Target, a DNA repair protein MmcB-related protein or one domain of it: MNASLGPAANRIALDDPLTDGRQSETALKVWRGAARLLRSLDFACLSEVVLASGRRADLLALGPRHELVIVEVKSSVADLRADSKWPDYRLHCDRLYFATHPGVPAEIFPDDAGLILADGFGAEILRDAPEHRLTAATRKALTLRFARHAALRLHDLADPDGRRVVDGL

Starting minibinder, 65 residues: MTERERRRREYLKDAIFLFKMYLKAKAKFEAAVAAGASDDEVDRLDRFKEIVYRMYMRYLEYLAQ

Co-folded model of the target and the binder:
């Protein structure tokens, strides 16, 4: 490790309005590894999904038997400690995992959520998440939200100007 | 530098990090065994060590191509 986490980390307060990269890069690697793991288990994954509560889930995954999984990426001790509201995610999934990398002590994560260890290549489950089954009504609403997010994002990729044109009608 | 060369350099950095984490996990596991820690604690440390080793090996396999 560089002295004090390296040159990029040292520039957080100094520099450009974009992240200086190190923690943002690490979070992306953890997300990617977790998503690859879930895809290998036949889940479809979306990033940055806004839930009915208004909270944003880092990863929402929909399984082939209608399973709904949330993974919250915590790439540092500070990242975990800043999130006192994480239990709210249980209302929006059957299973809740944290995803982190091996440099973050596993023991600081709550025992009543799952834990995934990831790198930029893949991931493994260190601790399975307890299941808290959603009601049928909540599952239906969340699956619809997932489908709409996915379809609208795909449309935006296929026609980047289309939203602006529609708004101007 | 080519995009392929850049990607391989980043993966090498990741592999070095993972190997360091593996050595740390191995040392923690061995210390717990030597101290007579509970079976549950030893098993948790062994599982963590094993997972990190597999993560490291995946990077080595990619880099060997």
């Amino acid at each position: 490790m560089n002295a004090s986490l390296g040159p990029a980390a040292n520039r957080i307060a100094l520099d450009d309005p974009l992240t200086d990269g190190r923690q943002s890069e690490t979070a992306l690697k953890v997300w990617r590894g977790a998503a690859r793991l879930l895809r290998s288990l036949d889940f479809a994954c979306l990033s940055e999904v806004v839930l009915a509560s208004g909270r944003r889930a880092d990863l929402l995954a929909l399984g082939p038997r209608h399973e709904l999984v949330i993974v919250e990426v915590k790439s540092s001790v500070a990242d975990l400690r800043a999130d006192s509201k994480w239990p709210d995610y249980r209302l929006h999934c059957d299973r809740l995992y944290f995803a982190t990398h091996p440099g973050v002590p596993a023991e600081i994560f709550p025992d009543d959520a799952g834990l995934i260890l990831a790198d930029g290549f893949g991931a493994e489950i260190l601790r399975d998440a307890p299941e808290h089954r959603l009601t049928a009504a909540t599952r239906k609403a969340l699956t619809l939200r997932f489908a709409r997010h996915a379809a609208l994002r795909l449309h935006d990729l296929a026609d980047p100007d289309g939203r602006r044109v529609v708004d101007g009608l | 530098m080519t995009e392929r060369e850049r990607r391989r350099r980043e993966y090498l950095k990741d592999a070095i990090f993972l190997f360091k984490m593996y050595l740390k996990a191995k040392a923690k596991f061995e210390a717990a065994v030597a101290a007579g820690a509970s079976d549950d604690e030893v098993d948790r440390l062994d599982r963590f060590k094993e997972i990190v080793y597999r993560m490291y090996m995946r990077y080595l396999e990619y880099l060997a191509q």

The target's site centers on strands carrying Leu117, Glu124 and Leu126, bordered by loops bearing Pro102 and Asp119 through Phe121. The binder's second helix lies across the strands, while its first reaches Pro102 and forms salt bridges with the target's Lys29 and Glu107. Nothing here has been assayed; all structures and binding effects are a model's predictions.

The first candidate, Lys28Glu with Arg47Gly and Tyr59Phe, is strongly disfavored by the calculation and has no reliable placement. Binder Lys28 originally pairs with target Glu107, Arg47 hydrogen-bonds to the backbone of target Ile125 and Leu126, and Tyr59 to that of target Gly120. The substitutions remove all three polar groups, so the blame cannot be apportioned.

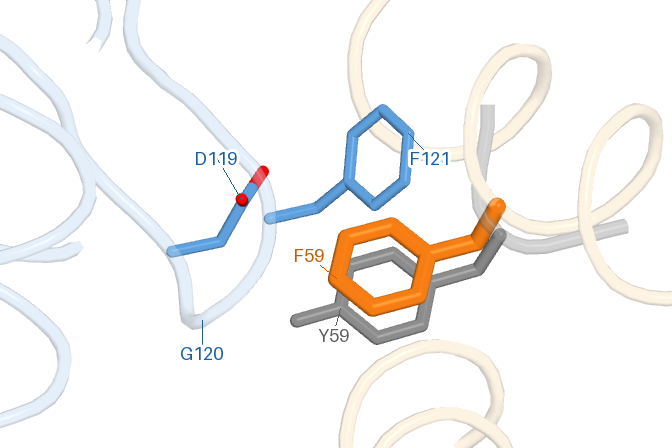
Tyr59Phe beside target Asp119, Gly120 and Phe121, with the old side chain gray, the new one orange and target residues blue. Each close-up shows one of several predicted models, with close polar atoms joined by dashes; only those that persist from model to model count as bonds in the text.

Leu18His leaves predicted affinity about level. The first-helix leucine rests on target Pro102, whereas histidine only grazes Pro102 and Asp119. Binder Tyr59 trades its hydrogen bond to Gly120 for one to Asp119, and Arg58 loses its salt bridge with target Glu124. These contacts appear negotiable, and the starting sequence remains the working design.

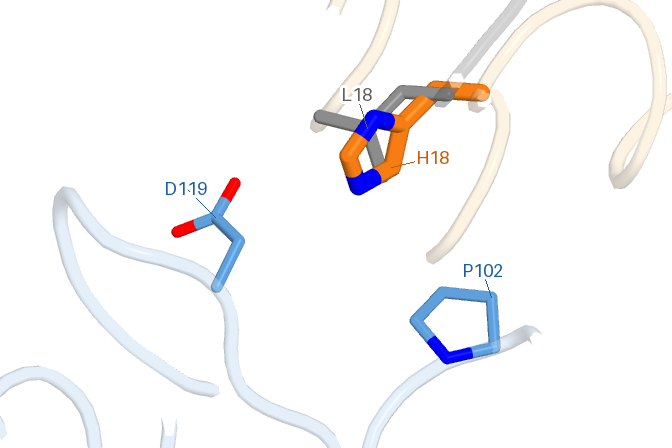
Leu18His near target Pro102 and Asp119.

Met55Tyr, Arg58Val and Tyr59Ala together are predicted to bind about as well, but in a different pose. The original residues cover target Pro102, Leu117 through Phe121, and Glu124. Now Tyr55 meets target Ala52, His92 and Thr138, hydrogen-bonding to His92, while Val58 and Ala59 skim target Ala137. The tie says little about the original site, and the candidate is set aside.

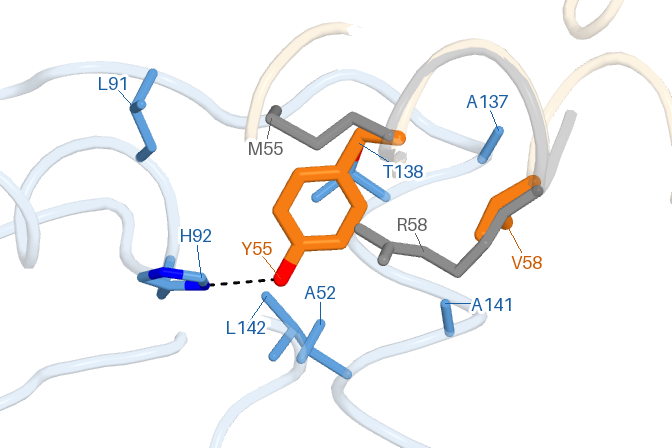
Met55Tyr and Arg58Val near target Ala52, His92, Ala137 and Thr138, with the old binder laid onto the new pose.

With Arg54His, the modelled interaction gets weaker. The second-helix arginine forms a salt bridge with target Glu124, which histidine hardly reaches. Being shorter and mostly uncharged, it is probably a poor partner for that carboxylate.

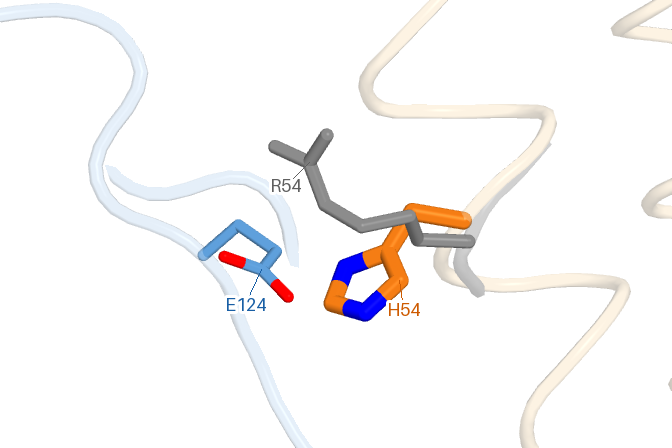
Arg54His next to target Glu124.

Combining Asp14Glu, Met21His and Met55Phe makes no clear difference to predicted binding. Glu14 preserves the salt bridge with target Lys29, and His21 adds target Gly103 to its Pro102 contact. Phe55 keeps target Leu117 through Asp119, exchanging Pro102 for Ala123. The binder's Arg58 salt bridge and Tyr59 backbone hydrogen bond disappear, so gains and losses may cancel. The working design stands.

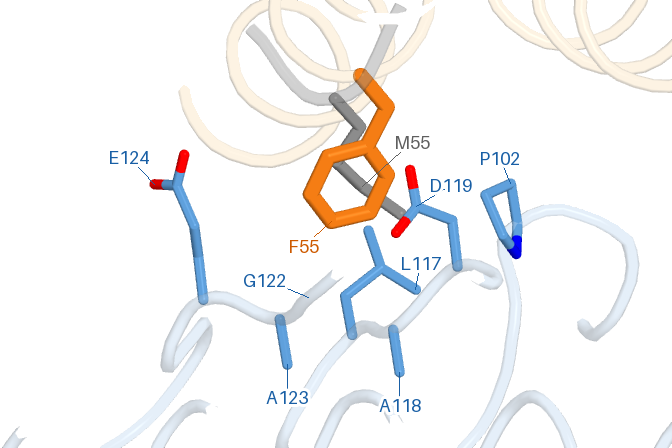
Met55Phe among target Pro102, Leu117, Ala118, Asp119 and Ala123.

Predicted affinity is far lower for Phe48Tyr, Ile51Leu and Val52Met, all in the middle of the second helix. Position 48 loses target Pro102 and position 51 loses target Leu126, while Met52 stays on Pro102 and binder Phe17 joins it. This hydrophobic center seems sensitive to shape or to an added hydroxyl, though no substitution is isolated.

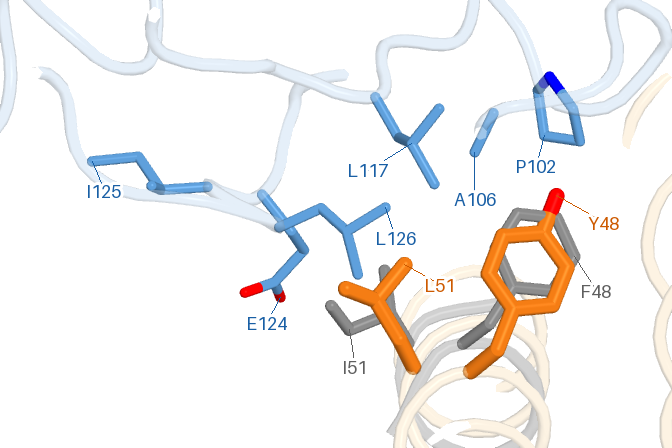
Phe48Tyr and Ile51Leu against target Pro102, Leu117, Glu124 and Leu126.

Arg47Glu, Phe48Leu and Arg54Gln are predicted to diminish binding sharply, and the model cannot settle on a pose. The set removes the arginine that bonds to the target's strand backbone, the ring covering target Pro102, Leu117 and Leu126, and the charge paired with target Glu124. Any of these losses could matter.

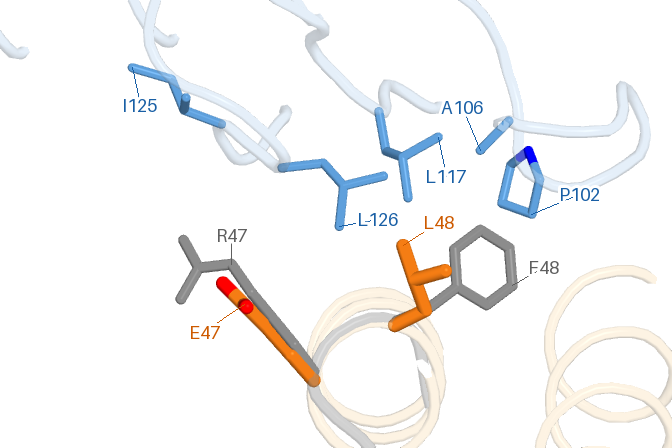
Phe48Leu and Arg47Glu near target Pro102, Leu117, Ile125 and Leu126, with the variant laid onto the earlier pose.

Lys28Glu alone is predicted to bind worse. The salt bridge with target Glu107 goes, and the glutamate finds no lasting partner, plausibly because like charges repel. The drop is smaller than in the first candidate, suggesting that Arg47Gly, Tyr59Phe or both added to that penalty.

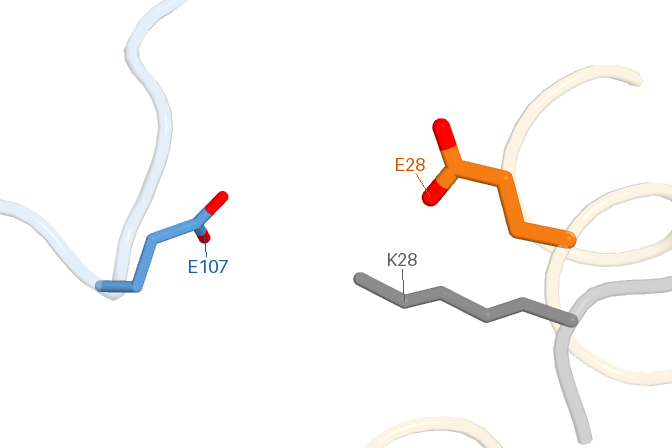
Lys28Glu and target Glu107.

Arg44Phe is favored by the calculation. The arginine, early in the second helix, has no steady contact with the target, but phenylalanine settles against target Ala106 and Leu126. The ring likely extends the hydrophobic interface over nonpolar surface that arginine leaves unused. This becomes the working design.

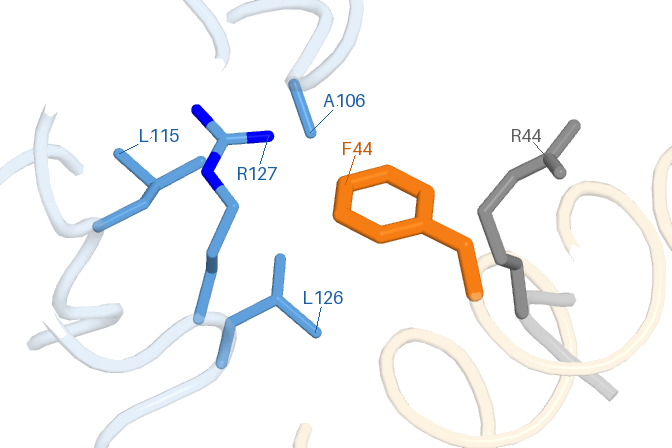
Arg44Phe by target Ala106, Leu115 and Leu126.

Adding Leu45Phe, Arg47Lys and Met55Phe is predicted to boost binding. Phe45 leans on target Glu107, where leucine made no persistent contact. Arg47 by now only brushes target Leu126, whereas lysine lies against it and hydrogen-bonds to the Ile125 backbone. Phe55 retains methionine's partners and adds target Ala123. Binder Met21 also reaches Gly103, and Phe44 reaches Glu107. Broader coverage may explain the gain, but the credit belongs to the group, and all three enter the working design.

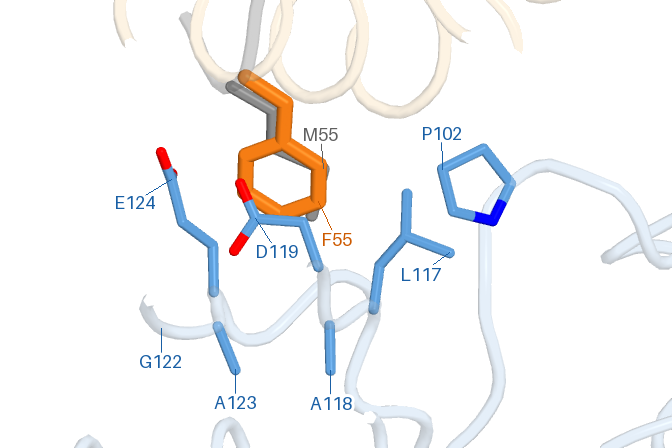
Met55Phe surrounded by target Pro102, Leu117, Ala118, Asp119 and Ala123.

The modelled interaction weakens with Met21Gln, Asp40Ala and Phe44Trp. Gln21 keeps target Pro102 and Gly103, and position 40 makes no stable contact in either form. Trp44 holds target Ala106 and Leu126, but both it and binder Phe45 lose Glu107. The bulkier ring may unsettle this edge, although the more polar residue at 21 could also contribute.

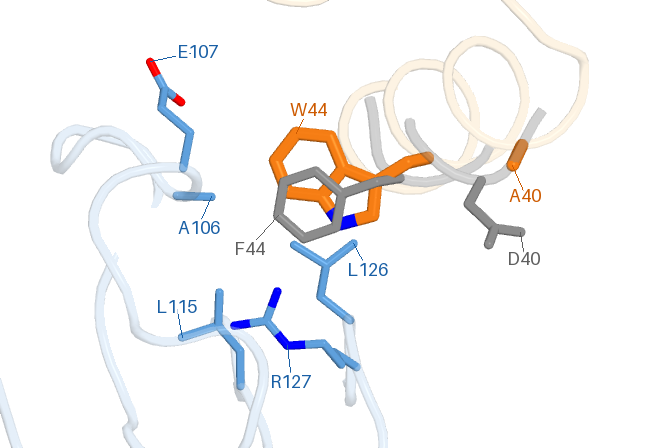
Phe44Trp and Asp40Ala, with target Ala106, Glu107 and Leu126.

Phe17Val, Ile51Thr and Phe55Gly give much lower predicted affinity, with no dependable pose. Binder Phe17 is only marginally in contact with target His101 and Gly103, but Ile51 and Phe55 both cover target Leu117 and its neighbors. Threonine and glycine presumably strip away much of that nonpolar cover, and glycine may also loosen the helix.

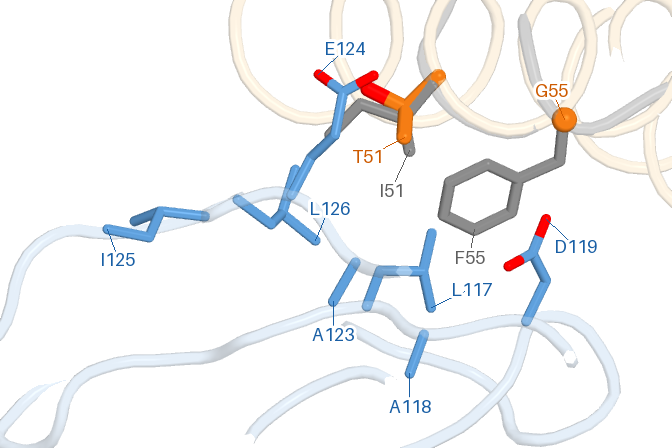
Phe55Gly and Ile51Thr near target Leu117, Ala123 and Leu126, with the variant laid onto the earlier pose.

On its own, Phe55Tyr is heavily disfavored by the calculation, and the binder's placement becomes uncertain. Phenylalanine sits among target Pro102, Leu117, Ala118, Asp119 and Ala123, where an added hydroxyl may lack room or a hydrogen-bond partner. That would also fit the earlier Tyr55 candidate's move to another surface.

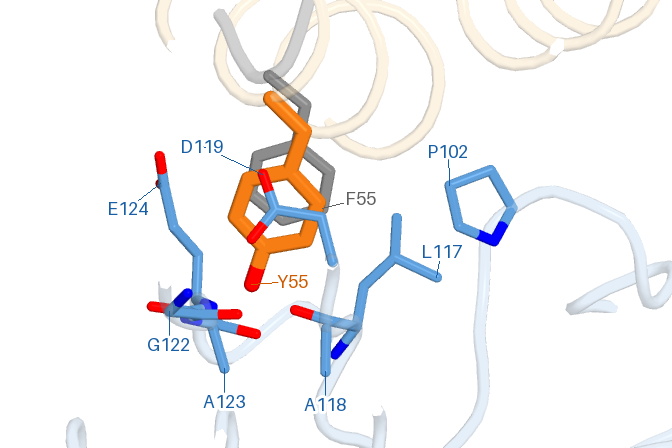
Phe55Tyr among target Pro102, Leu117, Asp119 and Ala123, with the variant laid onto the earlier pose.

Predicted binding holds roughly steady with Tyr62Leu. Either side chain, near the end of the second helix, rests against target Phe121, so nonpolar contact seems sufficient there. The working design keeps tyrosine.

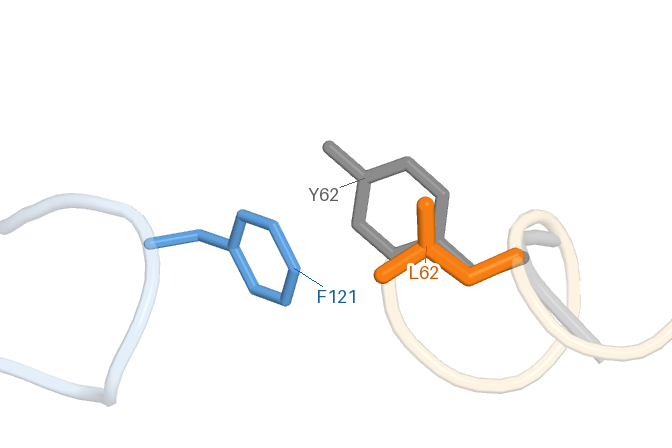
Tyr62Leu against target Phe121.

The candidate carrying Met21Trp, Phe45Tyr and Lys47Phe is predicted to bind far worse and yields no trustworthy pose. Phenylalanine cannot supply lysine's hydrogen bond to the target's Ile125 backbone. Tryptophan might crowd target Pro102 and Gly103, and tyrosine adds a hydroxyl to the ring that lies on Glu107. Their separate effects are unresolved.

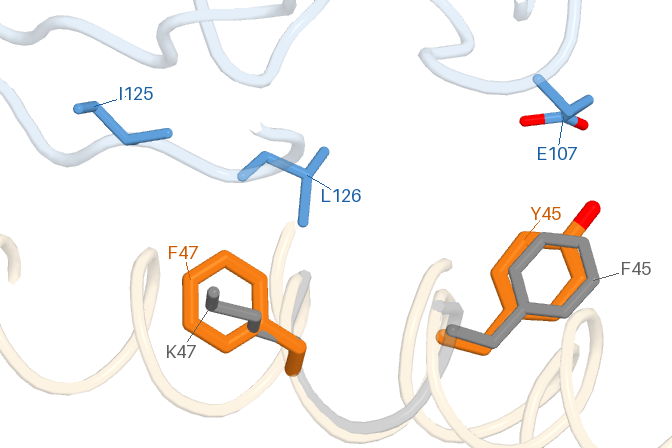
Lys47Phe and Phe45Tyr near target Glu107, Ile125 and Leu126, with the variant laid onto the earlier pose.

Arg58Tyr greatly weakens the modelled interaction, leaving the pose undetermined. In the working design, this arginine pairs with target Asp119 and lies against Phe121. Tyrosine lacks both its charge and its flexibility. Earlier candidates lost Arg58's bridge to Glu124 without evident cost, so poor fit of the ring may matter alongside charge.

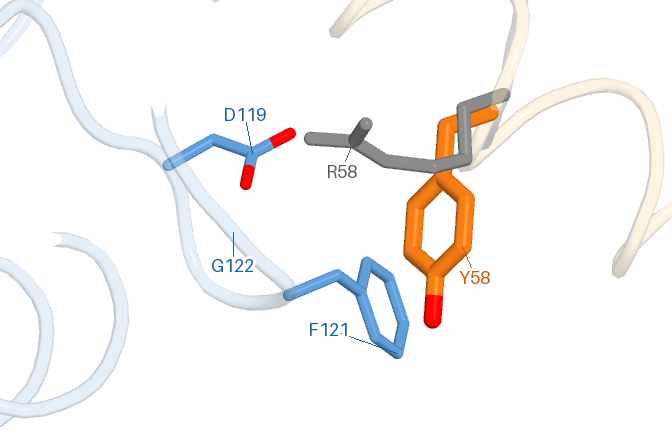
Arg58Tyr beside target Asp119 and Phe121, with the variant laid onto the earlier pose.

Lys24Ile has little effect on predicted affinity. Neither side chain at this first-helix position makes sustained contact with the target, so the added hydrophobicity apparently has nothing to act on. Lysine stays.

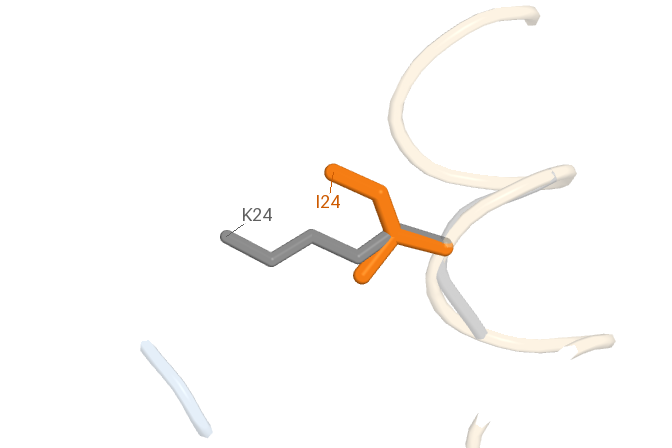
Lys24Ile, with the old binder laid onto the new pose and no target residue near enough to draw.

Phe48Met, Ile51Met and Phe55Trp are predicted to diminish binding greatly. Met48 keeps target Leu126 but gives up Pro102, Ala106 and Leu117, while Met51 retains isoleucine's partners. Trp55 loses target Ala123 and gains a hydrogen bond to Glu124. The pose shifts, and the first helix loses the contacts of Asp14 with target Lys29, Leu18 with Pro102 and Met21 with Gly103. One new hydrogen bond apparently cannot offset a disturbed center.

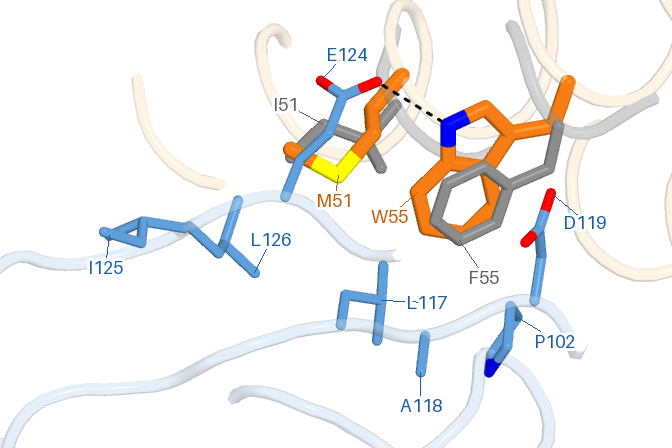
Phe55Trp and Ile51Met against target Pro102, Leu117, Asp119, Glu124 and Leu126.

The best design overall carries Arg44Phe, Leu45Phe, Arg47Lys and Met55Phe. It is predicted to bind far better than the start, with a confidently modelled interface.

Final sequence: MTERERRRREYLKDAIFLFKMYLKAKAKFEAAVAAGASDDEVDFFDKFKEIVYRFYMRYLEYLAQ

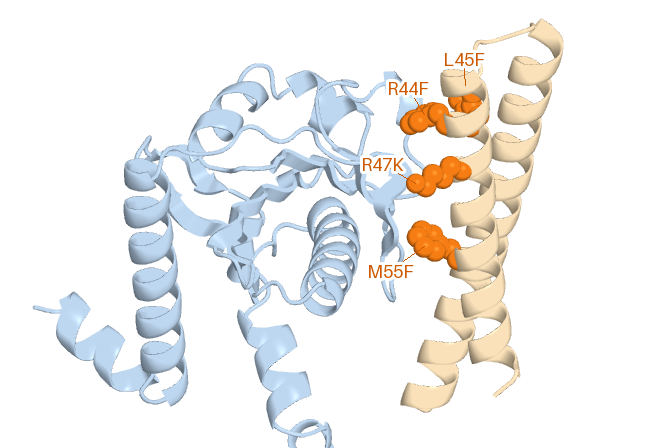
The final complex, with the target pale blue, the binder pale orange and the side chains that differ from the start as orange spheres.

The predictions favor a closely fitted hydrophobic stripe on the binder's second helix. Phe48, Ile51, Val52 and Phe55 cover the target's Pro102, Leu117 and Leu126, and Phe44 extends the stripe to Ala106, with Phe45 alongside on Glu107. Position 44 has the clearest individual support, while Phe45, Lys47 and Phe55 are supported only as a group.

Around the stripe, the calculation favors positive side chains facing the target's acids: binder Lys28 for Glu107, Arg54 for Glu124 and Arg58 for Asp119. The best design also has hydrogen-bond donors at 47 and 59 for exposed target backbone, and an acid at 14 for target Lys29. Positions 18, 24 and 62 look more tolerant. The predictions argue against glutamate at 28, histidine at 54 and tyrosine at 55 or 58. Combined substitutions that shrink, enlarge or reshape the hydrophobic center at 48 and 51 are consistently disfavored.